# A nanobody against ferrous iron transport protein A

The nanobody covers a patch of ferrous iron transport protein A, from Eubacteriales, where β-strands and a short loop lie beside helices.

Target sequence: MQALTEIKPGESCTVKWMVTGARIAEWMEKHSITEGSRIRVIQNCMGDLIIGTEKEKVAVGREIAFRIKV

Starting nanobody: QVQLQESGGGLVQAGGSLRLSCAASGNTSNIYTMGWYRQAPGKERELVASIRSSGSTLYADSVKGRFTISRDNAKNTVYLQMNSLKPEDTAVYYCAALHVERRLSFFLHSGADIYWGQGTQVTVSS

The two are predicted to dock like this:
Amino acid sequence: MQALTEIKPGESCTVKWMVTGARIAEWMEKHSITEGSRIRVIQNCMGDLIIGTEKEKVAVGREIAFRIKV
Amino acid sequence: QVQLQESGGGLVQAGGSLRLSCAASGNTSNIYTMGWYRQAPGKERELVASIRSSGSTLYADSVKGRFTISRDNAKNTVYLQMNSLKPEDTAVYYCAALHVERRLSFFLHSGADIYWGQGTQVTVSS
Repeated sequence: MQALTEIKPGESCTVKWMVTGARIAEWMEKHSITEGSRIRVIQNCMGDLIIGTEKEKVAVGREIAFRIKV
Repeated sequence: QVQLQESGGGLVQAGGSLRLSCAASGNTSNIYTMGWYRQAPGKERELVASIRSSGSTLYADSVKGRFTISRDNAKNTVYLQMNSLKPEDTAVYYCAALHVERRLSFFLHSGADIYWGQGTQVTVSS
């Protein structure tokens, strides 16, 4: 099990669990990022991550990305 | 929809200084992070420094204490003050900007896209 920040750009992974707090988890769920979601790390962008879900690109701050386990 | 224009590159002696500037134009209303990458011949592009709209910064270890990033949010312009330059700092320096359509929280944004400048050459001679 590793943090999302450890996934190389271009690779996909499955969210296993998140330690982000309820408010951030609600926002992420509305954008299709929950336990069991398949996401693609598009790039590391200036220390933050751009990830792809089925329909959109989401920027996730490195502080939150460390707390997403894959 | 975001254009980045770099300036300030050039040739400088080791131990010298340069100040890079990068101005964003176009759809600038939600530029979350700006920063600088560099690429030396035969090497991968690497992050040099970045700064969020909040003022939060990140530096590569190789430039800490020598380079300072700063940002004028009103002008959508980022600066890189490069001091104590070494020959190994020689590279093409690229400005980058992370644009987001919606800010969901401090650290979560949707509609993210990255934009790149054309690059400016920095050459440090011994």

Nothing here is measured: the structures are predicted, and each change in binding reflects how a computer model rates that variant's interface. Numbering runs sequentially along each chain, without an antibody scheme.

In the starting model, the binder's framework and CDR loops surround the target's Met46, while CDR3 follows the strand from Lys57 to Val60. Swaps are always in the binder, and the residues they touch are the target's. Each variant is compared with its parent, the best design so far.

## The base of CDR3 and the target's strands

The first variant changes Ala96 to Ser and Leu98 to Pro, where alanine touches Met46 and leucine lies against Cys45 and Ile50. Predicted binding is greatly reduced, and no reliable complex emerges. Added polarity or a kinked backbone could be responsible.

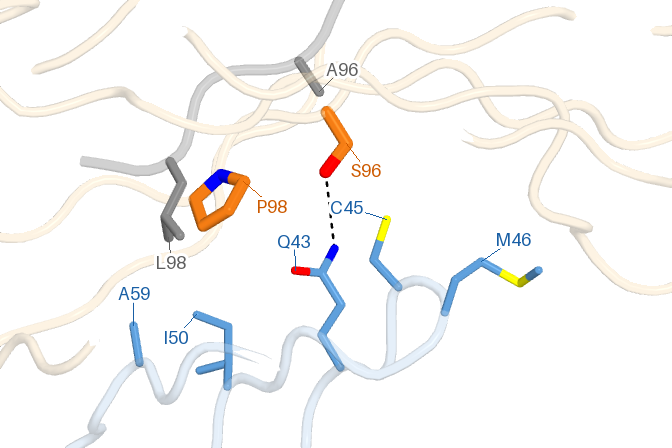
Leu98 to Pro and Ala96 to Ser near the target's Cys45, Met46 and Ile50, with old side chains gray, new ones orange and target residues blue. In every panel, a dashed line is a polar contact in that particular model; a bond that most other predictions lack is treated as absent in the text.

Next comes Gly111 to Ser, at a CDR3 residue whose backbone hydrogen-bonds to that of Lys57. Predicted affinity falls. The bond survives, so the contacts offer no explanation, though the loop may need glycine's conformational freedom.

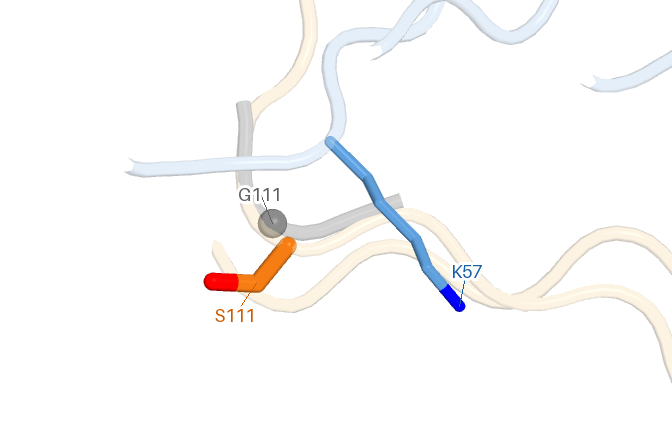
Gly111 to Ser beside the target's Lys57.

Ile114 to Val shortens a CDR3 side chain resting on Gln43 and Cys45. Predicted binding is improved, and this variant becomes the parent. Valine keeps only the Cys45 contact, which leaves the gain unexplained, although a smaller group may fit more easily.

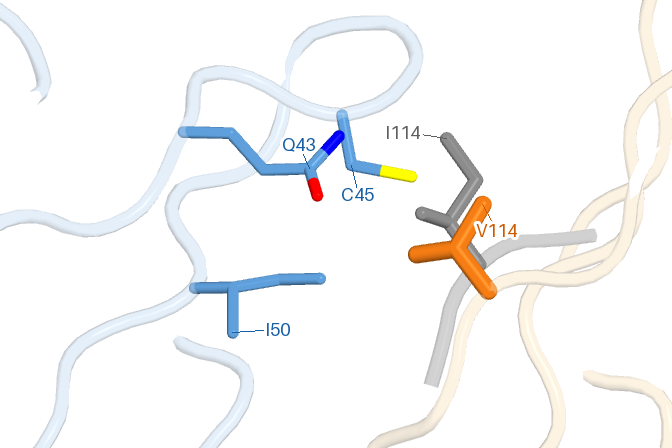
Ile114 to Val with the target's Gln43, Cys45 and Ile50.

Ala112 to Pro alters a CDR3 residue that touches Ala59 and bonds to the Lys57 backbone. Predicted affinity rises, and proline is carried forward. It keeps a hydrogen bond to Lys57 and nestles against Ile50, Lys57, Val58 and Ala59, while the binder's Leu58 now reaches Arg62. The ring probably fills this largely nonpolar patch and steadies the loop.

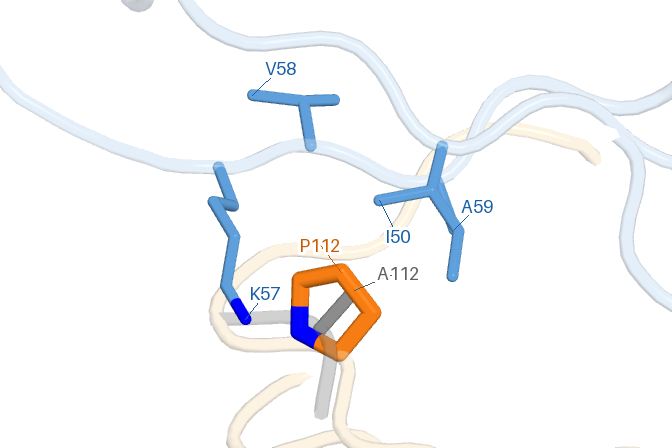
Ala112 to Pro among the target's Ile50, Lys57, Val58 and Ala59.

## The helices and the Met46 loop

Gly35 to Pro is paired with Leu108 to Asn. The CDR1 glycine grazes Met46, and the CDR3 leucine sits against Trp27, Met28 and Val58. Predicted binding drops sharply, with no dependable placement of the binder. Proline may distort the fold, or asparagine may suit the greasy patch poorly.

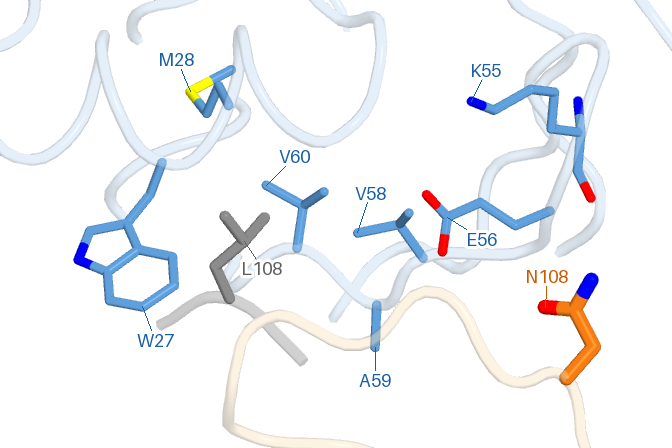
Leu108 to Asn near the target's Trp27, Met28 and Val58, with the variant laid onto the earlier design's pose.

Phe107 to Leu changes a CDR3 residue that lies on Glu63 and Ile64 and shares a backbone hydrogen bond with Gly61. Predicted binding is essentially unchanged, so the parent keeps phenylalanine. Leucine preserves these contacts and also nudges Gly61, suggesting that the ring is dispensable.

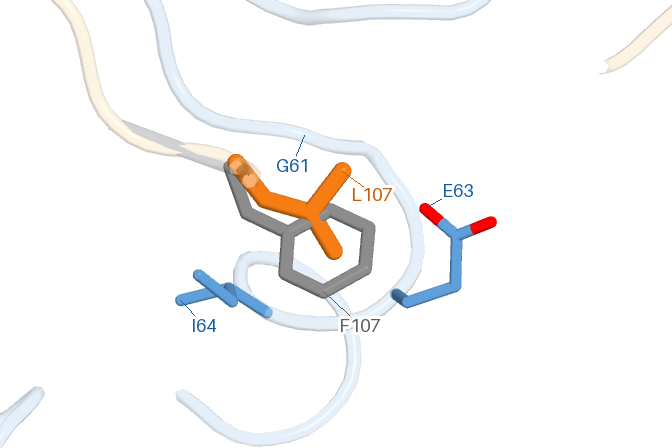
Phe107 to Leu beside the target's Gly61, Glu63 and Ile64.

Another variant combines Arg52 to Tyr with Val114 to Leu. The CDR2 arginine forms salt bridges with Asp48 and Glu63, close to the like-charged Arg62, and the valine touches Cys45. Predicted affinity falls steeply, and the model cannot settle on a complex. Losing the charge is a plausible cause, but leucine may contribute.

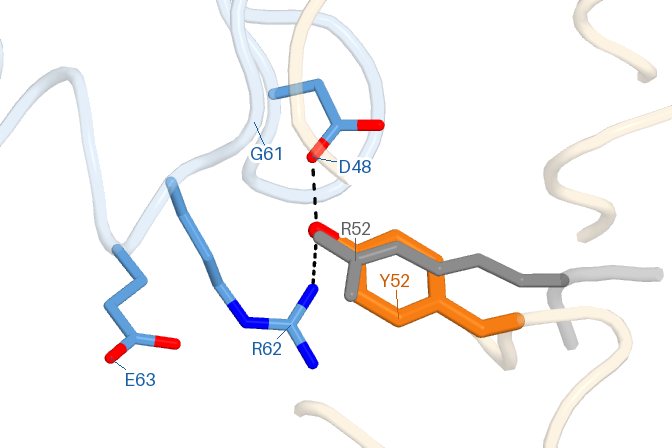
Arg52 to Tyr near the target's Asp48, Arg62 and Glu63.

Ser50 to Gly removes a CDR2 side chain that touches Met46 and hydrogen-bonds to its backbone. This swap greatly reduces predicted binding. No trustworthy arrangement remains, suggesting that the hydroxyl helps locate the target's loop.

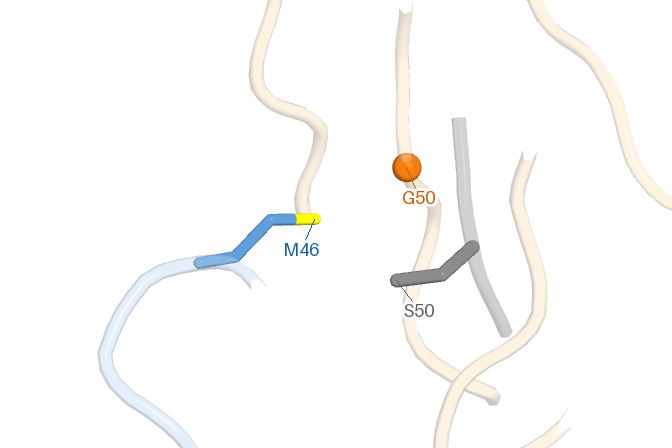
Ser50 to Gly beside the target's Met46.

Arg52 to Lys comes with Leu108 to Tyr, changing both the partner of Asp48 and Glu63 and the residue against Trp27, Met28 and Val58. Predicted binding is much reduced. Lysine bridges only to Asp48. Tyrosine adds His31, Ile33, Val60 and a hydrogen bond to Glu56, and the binder's Ser105 meets Trp27. The lost bridge or tyrosine's bulk may outweigh these additions.

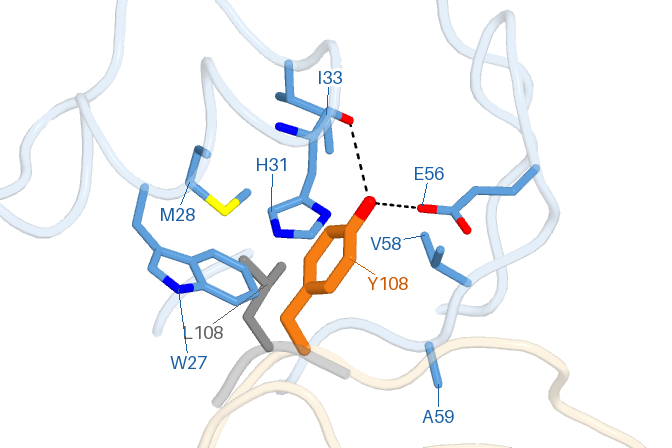
Leu108 to Tyr among the target's Trp27, Met28, His31, Ile33, Glu56 and Val58.

## The Lys57 strand and the surroundings of Arg62

Pro112 to Val replaces the ring lying against Ile50, Lys57, Val58 and Ala59. Predicted affinity falls. Valine retains the hydrogen bond to Lys57 but loses Val58, and presumably restrains the backbone less.

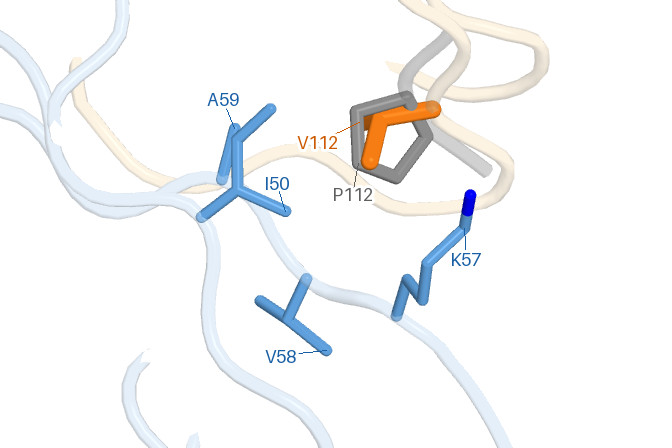
Pro112 to Val with the target's Ile50, Lys57, Val58 and Ala59.

Leu58 to Ile and Ala96 to Phe alter the CDR2 contact with Arg62 and the small side chain beside Met46. There is a large loss of predicted binding, and the binder's position becomes uncertain. Phenylalanine could crowd Met46, though neither swap is tested alone.

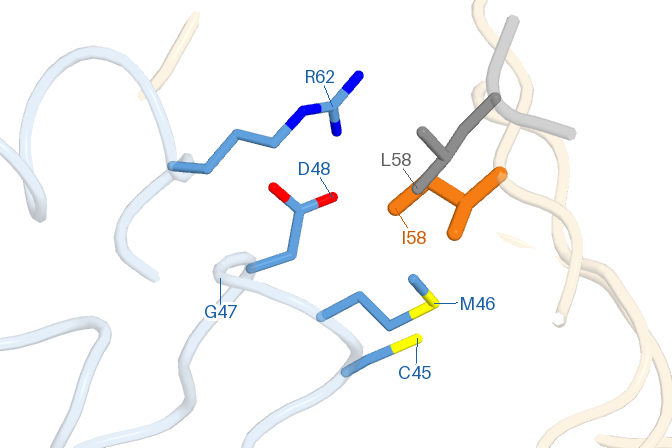
Leu58 to Ile near the target's Met46, Gly47 and Arg62.

Arg52 to Ile puts a hydrocarbon in place of the partner of Asp48 and Glu63. Predicted binding is reduced. Isoleucine only brushes Asp48 and Arg62. The binder's Tyr32 and Thr33 pick up Asp48 and its Ser50 bonds to Arg62, but CDR3 loses its Trp27 contacts and the Pro112 bond to Lys57. The salt bridges probably help align the whole interface.

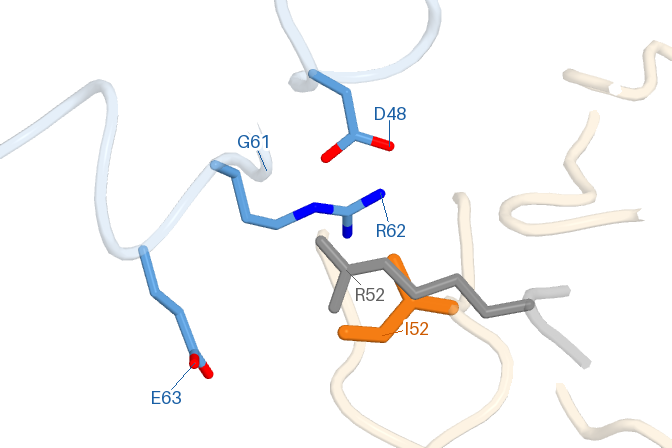
Arg52 to Ile near the target's Asp48, Arg62 and Glu63.

Phe107 to Leu, at the contact with Gly61, Glu63 and Ile64, is now joined by His109 to Phe. The CDR3 histidine rests on Ala59 and pairs with its backbone. Predicted affinity rises, and both swaps enter the parent. The backbone bonds persist, and the binder's Ser105 gains Trp27. Since Leu107 alone makes little difference, Phe109 is the likely source, alone or with the leucine, perhaps as a less polar cover for Ala59.

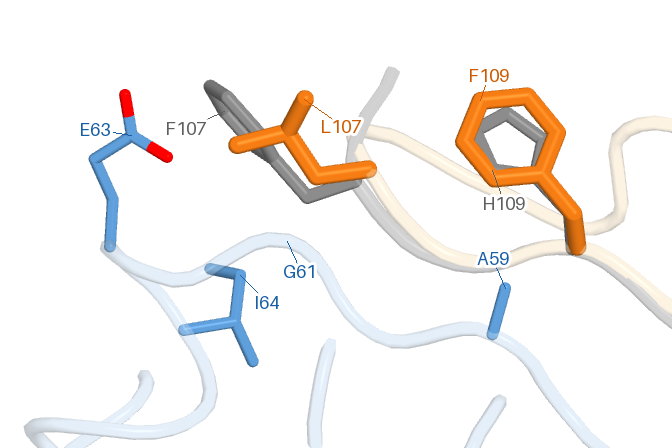
Phe107 to Leu and His109 to Phe along the target's Ala59, Gly61, Glu63 and Ile64.

Leu98 to Trp and Phe109 to Met change the residues against Cys45 and Ala59, respectively. Predicted binding suffers heavily, and no convincing complex forms in the model. Tryptophan may be too large, or methionine a poor substitute for the ring.

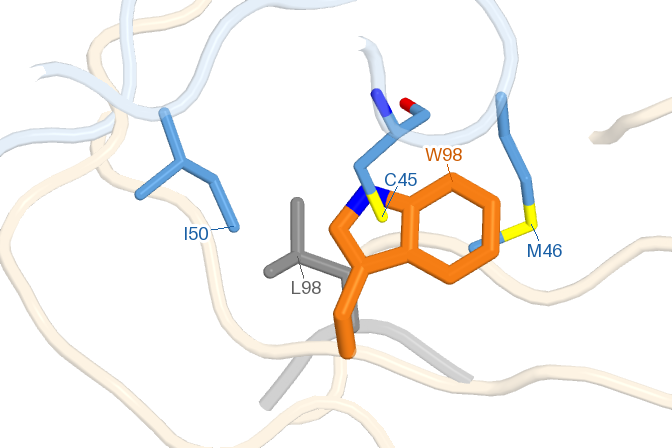
Leu98 to Trp near the target's Cys45, Met46 and Ile50, with the variant laid onto the earlier design's pose.

## CDR2 and CDR3 around the loop and strand

Leu58 to Val shortens the binder's side chain against Arg62. Predicted affinity holds about level, and the parent stays. Valine merely skims Met46 and Arg62, so leucine's contact seems to contribute little.

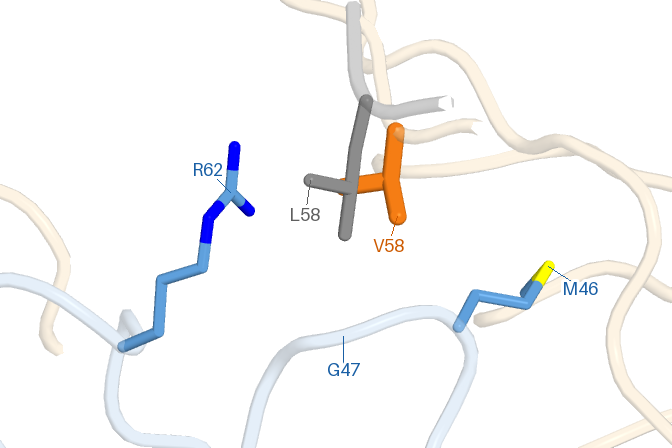
Leu58 to Val near the target's Met46, Gly47 and Arg62.

Leu58 to Arg brings a positive charge to the same Arg62 contact. Predicted binding is about unchanged, and leucine is retained. Arginine lies against Gly47 and Arg62 despite the like charges, perhaps because its tip can stay in water.

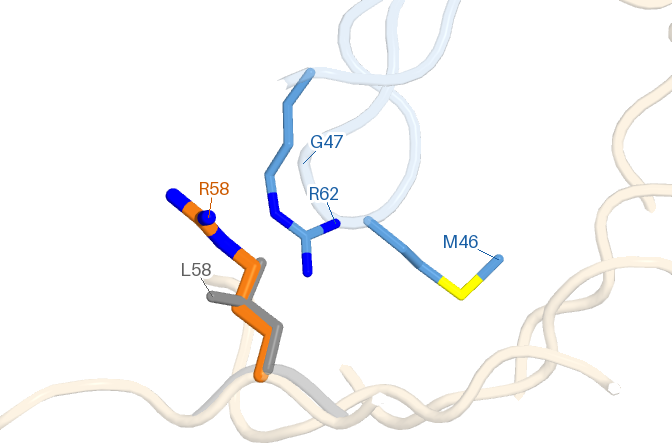
Leu58 to Arg near the target's Met46, Gly47 and Arg62.

Ser50 to Ala deletes just the hydroxyl that bonds to the Met46 backbone. Predicted affinity falls a long way. Alanine finds no stable partner and the binder shifts, with Leu108 leaving Trp27 and Val58 and Gly111 losing its bond to Lys57. Together with the glycine variant, this points to the hydroxyl as an anchor.

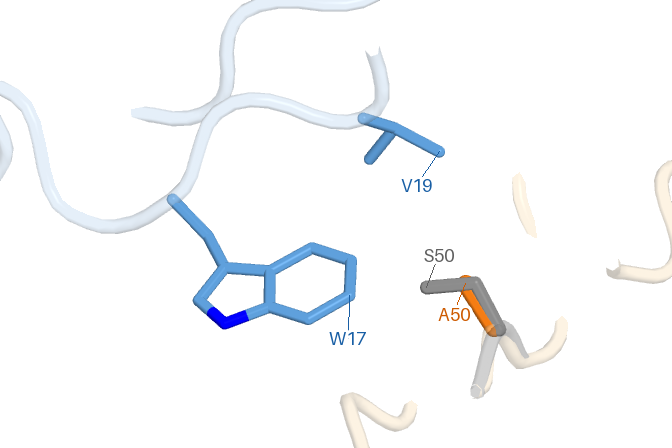
Ser50 to Ala with the target's Trp17 and Val19, the old binder laid onto the new pose.

Pro112 to Asn places a polar amide where the ring meets Ile50, Lys57, Val58 and Ala59. Predicted binding is strongly reduced. Asparagine keeps only Ile50 and Ala59, and the binder's Leu108 slides from Val58 to Val60. Lys57 also loses its backbone bond to the binder's Gly111 and its salt bridge to Asp113. Without a rigid, nonpolar residue, this stretch apparently peels away.

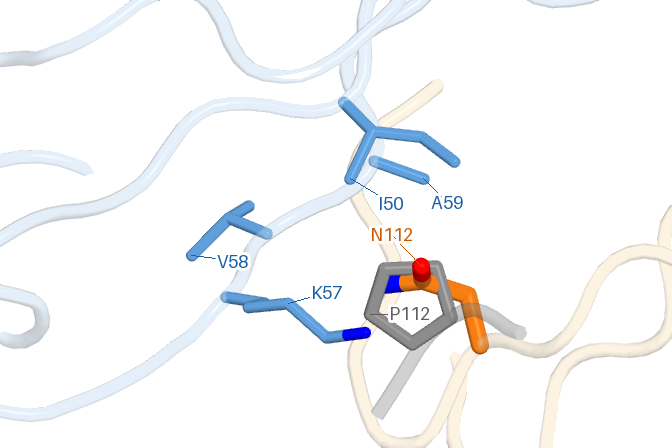
Pro112 to Asn with the target's Ile50, Lys57, Val58 and Ala59.

## What the target wants

The best design carries Phe107 to Leu, His109 to Phe, Ala112 to Pro and Ile114 to Val. Its interface is modelled with confidence, and its predicted binding is greatly improved over the start.

Best design: QVQLQESGGGLVQAGGSLRLSCAASGNTSNIYTMGWYRQAPGKERELVASIRSSGSTLYADSVKGRFTISRDNAKNTVYLQMNSLKPEDTAVYYCAALHVERRLSFLLFSGPDVYWGQGTQVTVSS

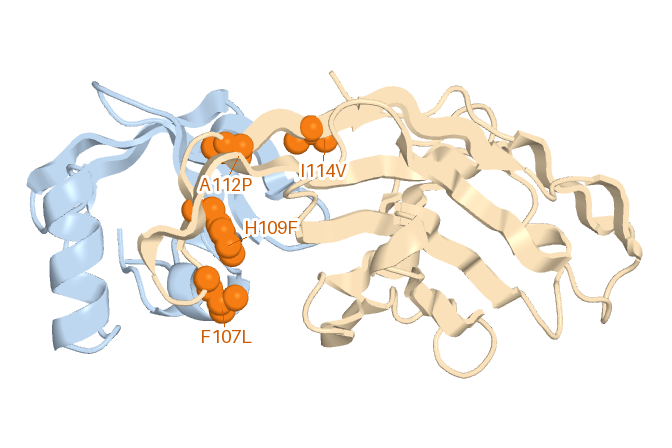
The whole final complex, with the target pale blue, the binder pale orange and side chains that differ from the start as orange spheres.

The predictions favor enclosing the target's Met46 with the binder's Thr33, Tyr37, Leu47 and Ala96, while Ser50 offers a hydroxyl to its backbone. They also favor arginine at binder position 52, bridging the target's Asp48 and Glu63.

Along the target's strand, they favor backbone pairing from CDR3, with phenylalanine at 109, glycine at 111 and proline at 112, while Asp113 meets the target's Lys57. Modest nonpolar side chains appear to suit the rest: Leu98 and Val114 against the target's Cys45, and Leu108 against its Trp27, Met28 and Val58. Binder position 58 tolerates varied chemistry, and 107 takes leucine or phenylalanine.

The swaps to avoid, by these predictions, remove the Ser50 hydroxyl or replace Arg52, Gly111 or Pro112. Bulky, polar or proline replacements around 96, 98 and 108 also look risky, although that evidence comes only from paired swaps.